The target is RelE from Balneolaceae, the mRNA-degrading toxin of the RelBE toxin-antitoxin system. The site is a largely basic surface built from strands, loops and a short helix near the C-terminus.

Target sequence: MKIIYAISFKKDLSKINDRNTRQQIKRAIQKAKKVDDFKKITNIKSIKGEKNAFRLRAGDYRIGLYLHEDTLELVRVAHRKDIYRLFP

Starting minibinder, 94 residues: EVTVDVTVTEENGVYTVNVSFRYGDIVRDVTTVVPDDGSPKLVVKEENFKAFVFKDEDDDNLIRIVIKQKTDDGEIVVDVTYDLETNTYTVDVQ

Structure prediction before any mutation:
């Protein structure tokens, strides 16, 4: 899958200083990159009520994203208790 | 100056949330069924107002409700945690 990183995502990630958390986030993104079909992505859920919006699990963190054909746009990243204050 | 009232009702294992939000002249009422499959739900998406509902991923007794209201002075974020065992809730306003 092709990945696009929104400016907001990069800002969120820059605020996360825990090395293990940053590695879990990077691993989740790398797994999504390696698959050729969105349906093969694991640990992902749709957001009801928002077209093409999903959240991807990375340990205790969540990545908010939009699907555009074969491209994943990463918009936000935050702790699971905080992600829906930010995304969609 | 922010007022939030939350009611949760249950029928046959299905929970319905009603949230009444007030800020000055702004009045919002949101009613929704809580997804039972763990999916987050954007109940309302307007230019100045959003409301989310979901069950906590780790605790099935907790319902989260997140409200965002844009105003002339900035954005109000209301974060409600409703406990189904006690029927009490906490409200965090930012």
């Amino acid at each position: 899958m092709k990945i696009i990183y929104a400016i907001s995502f990069k800002k969120d990630l820059s605020k996360i200083n825990d090395r293990n958390t940053r590695q879990q986030i990077k691993r989740a993104i790398q797994k999504a990159k390696k698959v050729d079909d969105f349906k093969k992505i694991t640990n992902i859920k749709s957001i009801k009520g928002e077209k093409n919006a999903f959240r991807l699990r990375a340990g205790d963190y969540r990545i908010g994203l939009y699907l555009h054909e074969d491209t994943l746009e990463l918009v936000r990243v935050a702790h699971r208790k905080d992600i829906y204050r930010l995304f969609p | 100056e922010v007022t939030v009232d939350v009611t949760v009702t249950e029928e046959n294992g299905v929970y319905t949330v009603n949230v009444s939000f007030r800020y000055g002249d702004i009045v919002r009422d949101v009613t929704t069924v809580v997804p039972d499959d763990g999916s987050p739900k954007l109940v309302v998406k307007e230019e100045n107002f959003k409301a989310f509902v979901f069950k906590d991923e780790d605790d099935d007794n907790l319902i989260r409700i997140v409200i965002k209201q844009k105003t002339d002075d900035g954005e109000i974020v209301v974060d409600v945690t409703y406990d189904l065992e006690t029927n009490t809730y906490t409200v965090d306003v930012q």

Every structure here is computed, and changes in binding are judged from predictions rather than measured at the bench.

In the starting model, binder Pro40 and Leu42 make main-chain hydrogen bonds with RelE Lys48. The binder's sheet lies against RelE Tyr84, Arg85 and Pro88, while an acidic loop reaches RelE Arg55, Arg62 and Arg80. Each step applies one or more swaps to the current lead, the best binder so far.

We begin with E57L, which replaces a loop glutamate salt-bridged to RelE Arg55 and Arg62. Predicted binding is reduced, and the binder can no longer be placed with confidence. With nothing else changed, losing the charge pairing probably costs more than leucine can return.

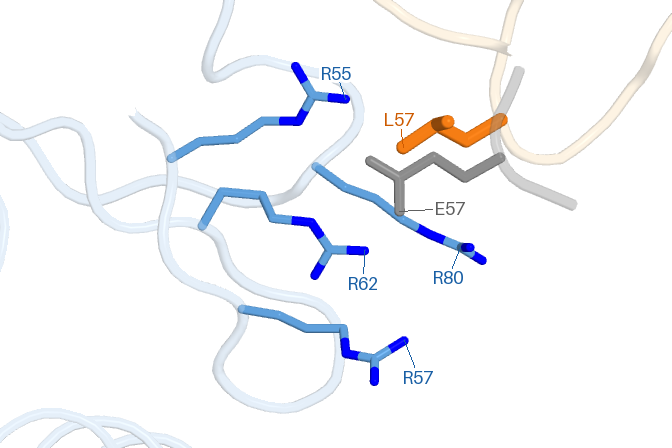
E57L, with the old side chain in gray, the new one in orange, and RelE Arg55, Arg57, Arg62 and Arg80 in blue. Only one of the repeated predictions is pictured each time, with dashes for its possible hydrogen bonds; a bond that most other predictions lack is treated as absent in the text.

Next come S39E and D56G, both in loops. Binder Ser39 rests against RelE Lys48, and Asp56 only grazes RelE Arg80. The variant is predicted to bind more weakly. Its placement is too uncertain to show which swap is responsible.

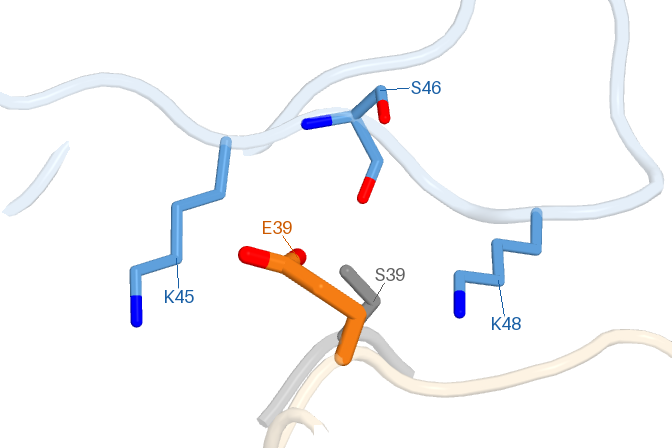
S39E beside RelE Lys45, Ser46 and Lys48.

D37P, K41R and F52H arrive together. Binder Asp37 forms a salt bridge with RelE Lys48, Lys41 leans on that same lysine, and Phe52 covers RelE Ile47, Tyr84 and Pro88. Predicted binding is reduced, with no reliable arrangement of the complex. Removing a charge pair or making a nonpolar contact more polar could each account for it.

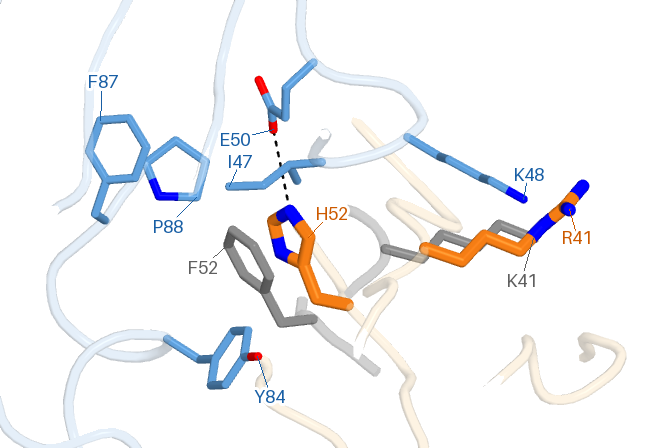
F52H and K41R, with RelE residues including Ile47, Lys48, Tyr84 and Pro88.

The next step combines K45N, K50R and E57D. The binder's Lys45 pairs with RelE Glu50, its Lys50 hydrogen-bonds to the backbone of RelE Pro88, and its Glu57 bridges to RelE Arg55 and Arg62. Predicted binding is essentially unchanged, so the swaps are not kept. Asn45 hydrogen-bonds to RelE Glu50, Arg50 preserves the backbone bond, and Asp57 holds both arginines while adding RelE Lys45. Binder Asp58 also picks up RelE Arg57, but these new salt bridges bring no net gain.

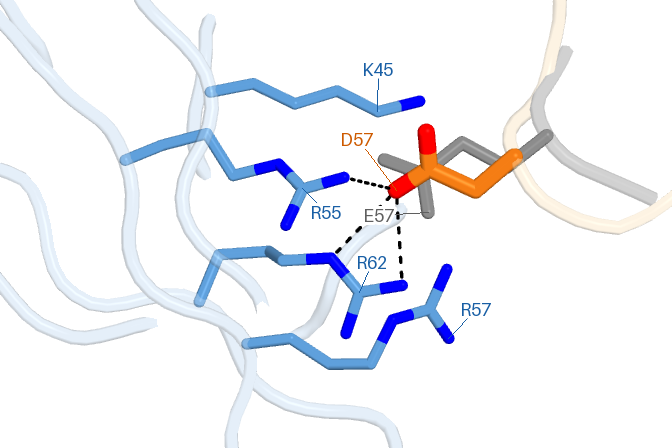
E57D among RelE Lys45, Arg55, Arg57 and Arg62.

L42E and D79E alter two strands. Besides its backbone bond to RelE Lys48, binder Leu42 touches RelE Glu50, while Asp79 lies against RelE Arg85. The pair is predicted to bind more weakly, and no dependable pose emerges. One plausible cause is repulsion between the new Glu42 and RelE Glu50.

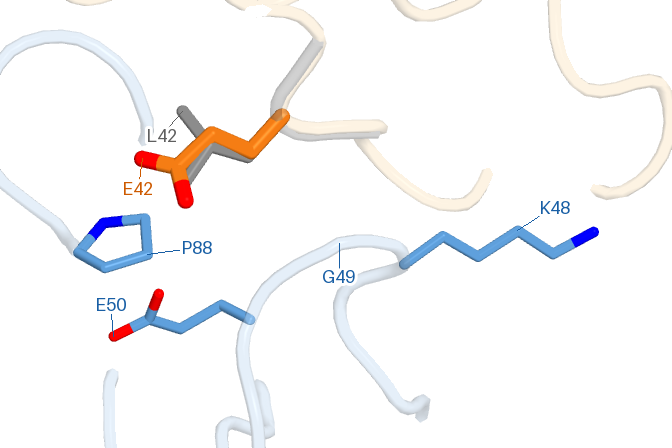
L42E laid onto the earlier design's pose, near RelE Lys48, Gly49, Glu50 and Pro88.

P40E changes the loop proline that sits against RelE Ile47 and Tyr84 and bonds to the Lys48 backbone. Predicted binding is reduced. The new contacts cannot be read reliably, but a flexible, charged side chain is probably a poor substitute for a compact ring on this nonpolar patch.

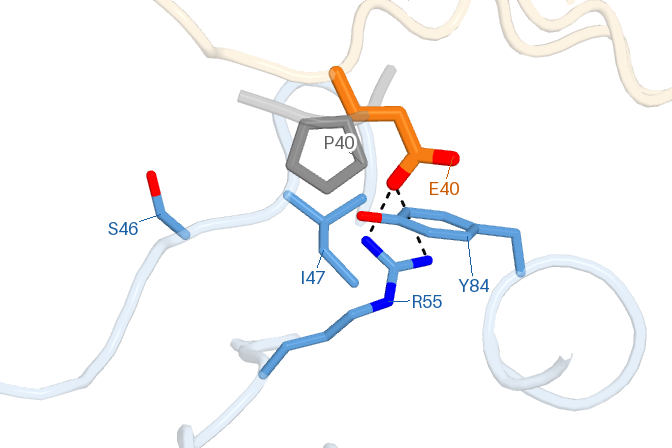
P40E with RelE Ser46, Ile47, Arg55 and Tyr84.

Now take F52L, F54Y and E57Y. Both binder phenylalanines touch RelE Tyr84, with Phe52 also reaching RelE Ile47 and Pro88, and Glu57 pairs with RelE Arg55 and Arg62. Predicted binding is about unchanged, and the starting design remains the current lead. Leu52 and Tyr54 both meet RelE Tyr84, and Tyr57 gives up the salt bridges to lie against RelE Arg80. Links to RelE Glu50 and Lys81 also disappear. In this combination, at least, position 57 can do without an acid.

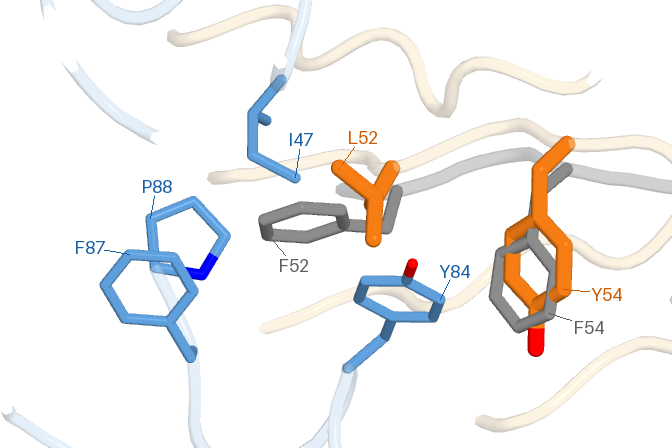
F52L and F54Y near RelE Ile47, Tyr84, Phe87 and Pro88.

D37N and G38H affect loop neighbors: Asp37, the salt-bridge partner of RelE Lys48, and Gly38, which just brushes RelE Lys45. The result is predicted to bind more weakly, in a pose too doubtful to interpret. The lost charge may matter, as may the loss of glycine's backbone freedom.

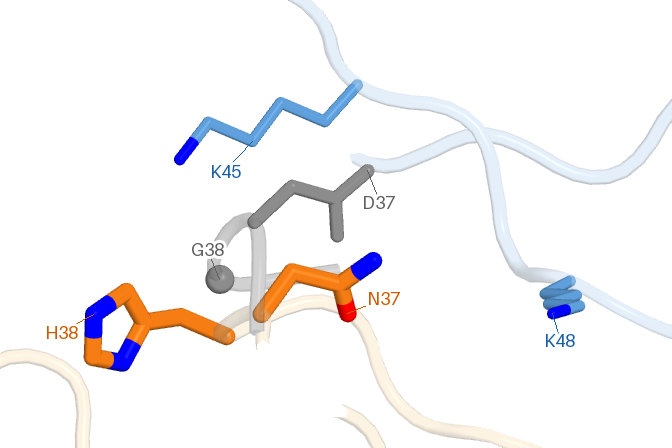
D37N and G38H beside RelE Lys45 and Lys48.

D5T sits on the binder's first strand, where Asp5 has no lasting contact with RelE. Predicted binding is effectively unchanged, and the swap is left behind. Thr5 makes no lasting contact either, as expected for a position outside the interface.

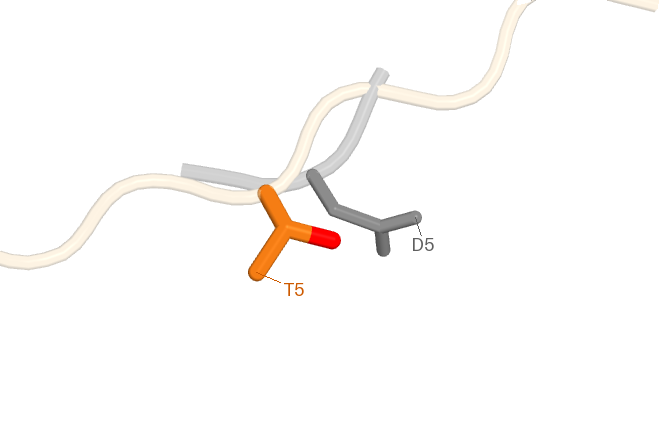
D5T, with no RelE residue near enough to draw.

F52M and R64K change the phenylalanine over RelE Ile47, Tyr84 and Pro88 and the arginine bonded to the backbone of RelE Lys81. Predicted binding is greatly improved, and this becomes the current lead. Met52 retains the contacts with RelE Tyr84 and Pro88, while Lys64 has no stable partner, and binder Lys45 stops leaning on RelE Glu50. Those losses do not explain the gain. A flexible nonpolar chain may fit position 52 better than a ring, but neither swap is tested alone.

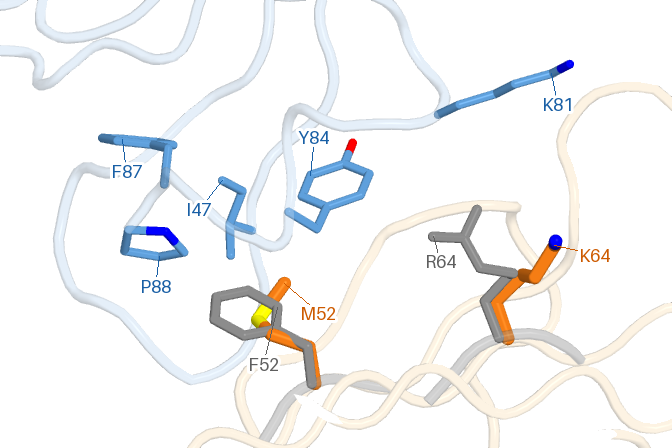
F52M and R64K with RelE Ile47, Lys81, Tyr84, Phe87 and Pro88.

On that background, P40L and M52S replace the proline touching RelE Ile47 and Tyr84 and the methionine touching RelE Tyr84 and Pro88. This design is predicted to bind more weakly. Leu40 keeps the backbone bond and RelE Tyr84 but loses Ile47, Ser52 makes no consistent contact, and binder Pro35 leaves RelE Lys48. Thinner nonpolar packing is the likely cost, despite a new hydrogen bond from binder Glu57 to RelE Tyr84.

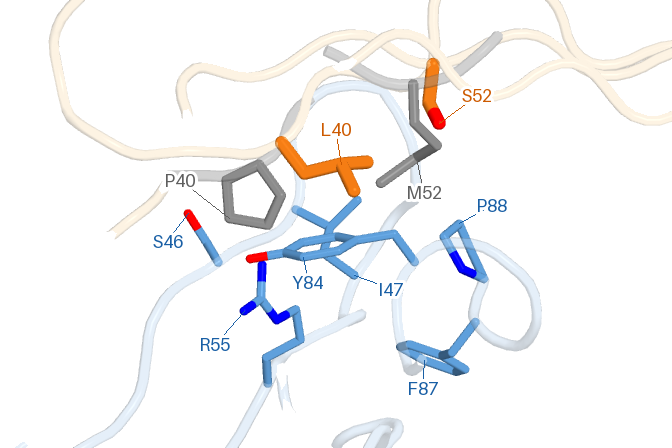
P40L and M52S, with RelE residues including Ile47, Tyr84 and Pro88.

M52L changes only that methionine against RelE Tyr84 and Pro88. Predicted binding is improved, so the current lead now carries Leu52 and Lys64. The leucine touches just RelE Tyr84, which binder Val66 now reaches too, while the salt bridge from binder Lys45 to RelE Glu50 is lost. A compact, branched side chain may let the sheet settle more closely around the tyrosine.

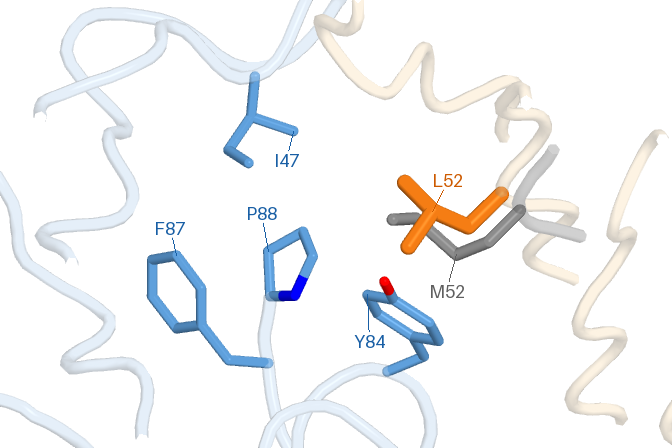
M52L facing RelE Ile47, Tyr84, Phe87 and Pro88.

S39D and L42V flank RelE Lys48: Ser39 rests on it, and Leu42 bonds to its backbone while touching RelE Glu50. Predicted binding is sharply reduced. Asp39 adds a hydrogen bond to RelE Ser46, and Val42 keeps the backbone bond but meets RelE Gly49 instead of Glu50. Binder Pro35, Pro40 and Val66 lose RelE Lys48, Ile47 and Arg85, respectively. This suggests a shift in seating that new salt bridges to RelE Glu50 and Arg85 do not offset.

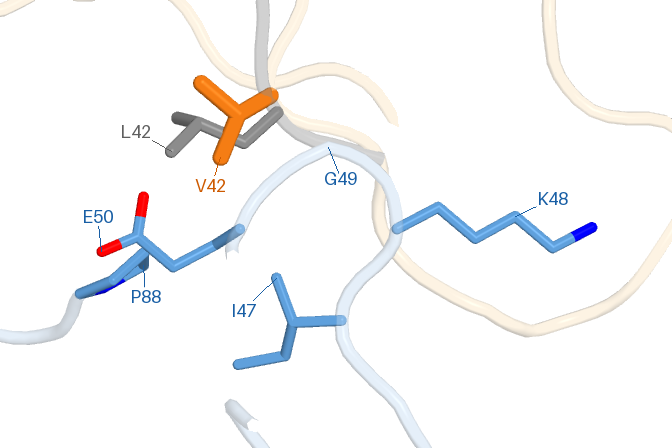
L42V alongside RelE Ile47, Lys48, Gly49, Glu50 and Pro88.

G38D adds a side chain where the binder's loop only skims RelE Lys45. The variant is predicted to bind more weakly. That is despite new salt bridges from Asp38 to RelE Lys45 and Arg55, and others elsewhere. Binder Pro35 loses RelE Lys48, hinting that the loop needs glycine to take its preferred shape.

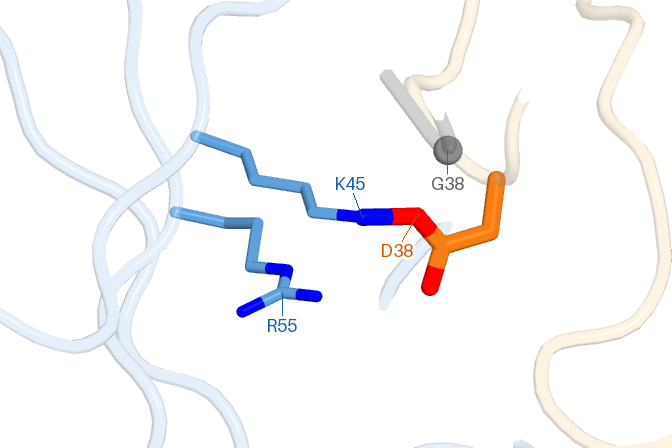
G38D with RelE Lys45 and Arg55.

T7V and F54M pair a first-strand threonine lacking any regular RelE contact with the phenylalanine against RelE Tyr84. Predicted binding is greatly reduced. Val7 stays out of the interface and Met54 still touches the tyrosine, so the contacts offer no explanation, though location makes position 54 the likelier cause.

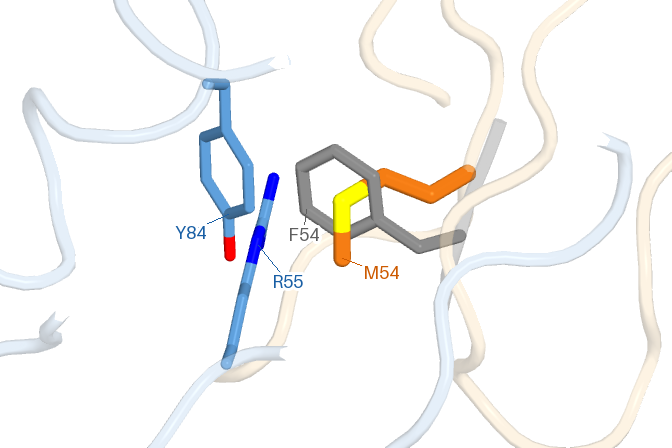
F54M near RelE Arg55 and Tyr84.

V66W enlarges a strand residue that lies against RelE Tyr84 and Arg85. The design is predicted to bind far more weakly. Trp66 touches both, but binder Lys68 loses its hydrogen bond to the backbone of RelE Arg85, and binder Val77 leaves that arginine. Although polar contacts appear elsewhere, the bulky indole probably holds its neighbors away from the helix.

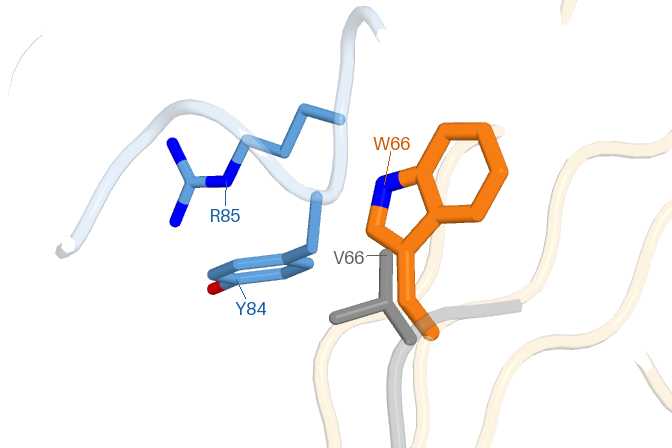
V66W beside RelE Tyr84 and Arg85.

F54M by itself replaces the ring resting on RelE Tyr84. Predicted binding is again greatly reduced, so the earlier drop does not require T7V. Met54 keeps the tyrosine contact, and binder Lys45 and Asp79 gain RelE Glu50 and Arg85, none of which explains the loss. With these particular neighbors, methionine may fill the space less well than phenylalanine.

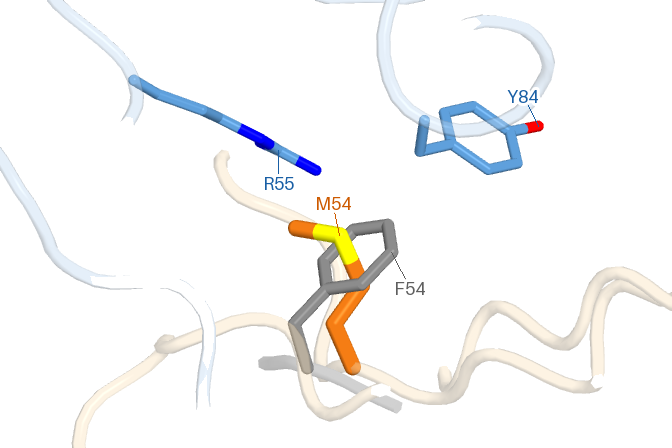
F54M as a single swap, with RelE Arg55 and Tyr84.

E57D, V66F and V77I shorten the acid paired with RelE Arg55 and Arg62 and enlarge two valines, Val66 on RelE Tyr84 and Arg85, and Val77 on Arg85. Predicted binding is much reduced. Asp57 retains only RelE Arg55, Phe66 keeps both partners, and Ile77 loses steady contact. Binder Lys68 again gives up its backbone bond to RelE Arg85. The resemblance to V66W points toward crowding at position 66, though the other swaps may contribute.

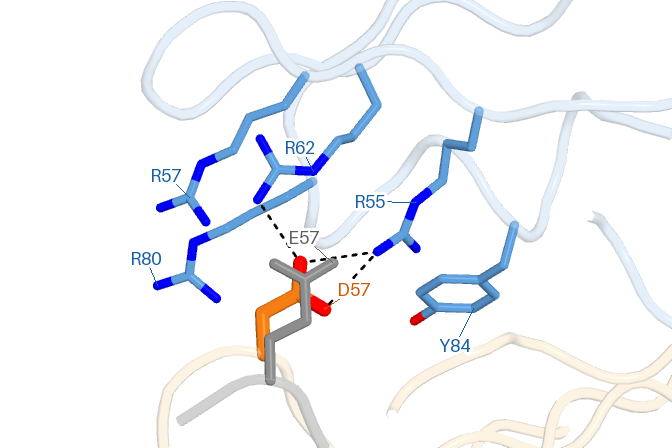
E57D among RelE Arg55, Arg57, Arg62, Arg80 and Tyr84.

K41R, F54M and K64R change the lysine against RelE Lys48, the phenylalanine against RelE Tyr84, and a lysine with no stable partner. The combination is predicted to bind more tightly and becomes the current lead. Arg41 and Met54 keep their predecessors' contacts. Arg64 lies along RelE Lys81 and hydrogen-bonds to the backbones of RelE Arg80 and Lys81, despite the like charge of Arg85 nearby. Binder Lys68 adds a bond to the backbone of RelE Pro88. This anchoring may create a setting that suits methionine, but no single swap can take the credit.

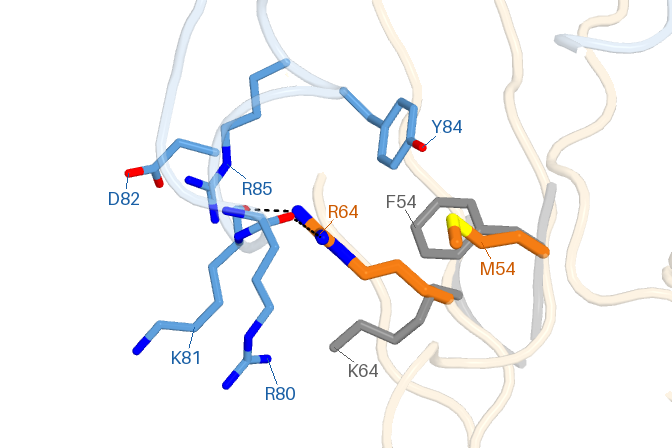
K64R and F54M with RelE Arg80, Lys81, Asp82, Tyr84 and Arg85.

That design is the best overall and is predicted to bind far more tightly than the start. It differs by K41R, F52L and F54M, since position 64 has returned to arginine.

Final sequence: EVTVDVTVTEENGVYTVNVSFRYGDIVRDVTTVVPDDGSPRLVVKEENFKALVMKDEDDDNLIRIVIKQKTDDGEIVVDVTYDLETNTYTVDVQ

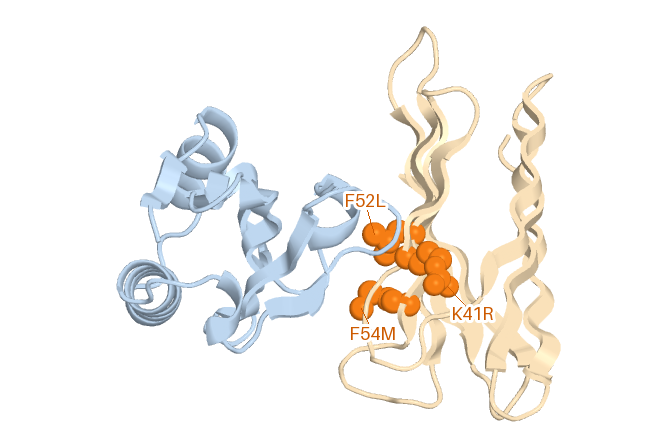
The final complex, with RelE in pale blue, the binder in pale orange, and side chains that differ from the start as orange spheres.

The predictions favor a binder that holds RelE Lys48 through its backbone and surrounds RelE Tyr84 with moderately sized nonpolar groups. Binder Pro40 and Leu42 supply the backbone bonds, with Asp37 pairing with the lysine's charge and glycine preferred to aspartate at 38. Around the tyrosine, they favor leucine at binder position 52 and a small residue such as valine at 66. Position 54 depends on its company: methionine is costly alone but acceptable alongside Arg41 and Arg64.

At the rim, the favored design sets binder Glu57, Asp58 and Asp79 against RelE's arginines, while binder Lys50, Arg64 and Lys68 hydrogen-bond to the backbone of its C-terminal segment. The predictions argue against large aromatics at 66, an acid at 40 and a lone leucine swap at 57. Less certainly, because the swaps come in groups, they also disfavor polar residues at 52 and replacing Leu42. Even on so basic a target, extra salt bridges are no guarantee of tighter predicted binding, and preserving the fit around RelE Lys48, Tyr84 and Arg85 appears to matter more.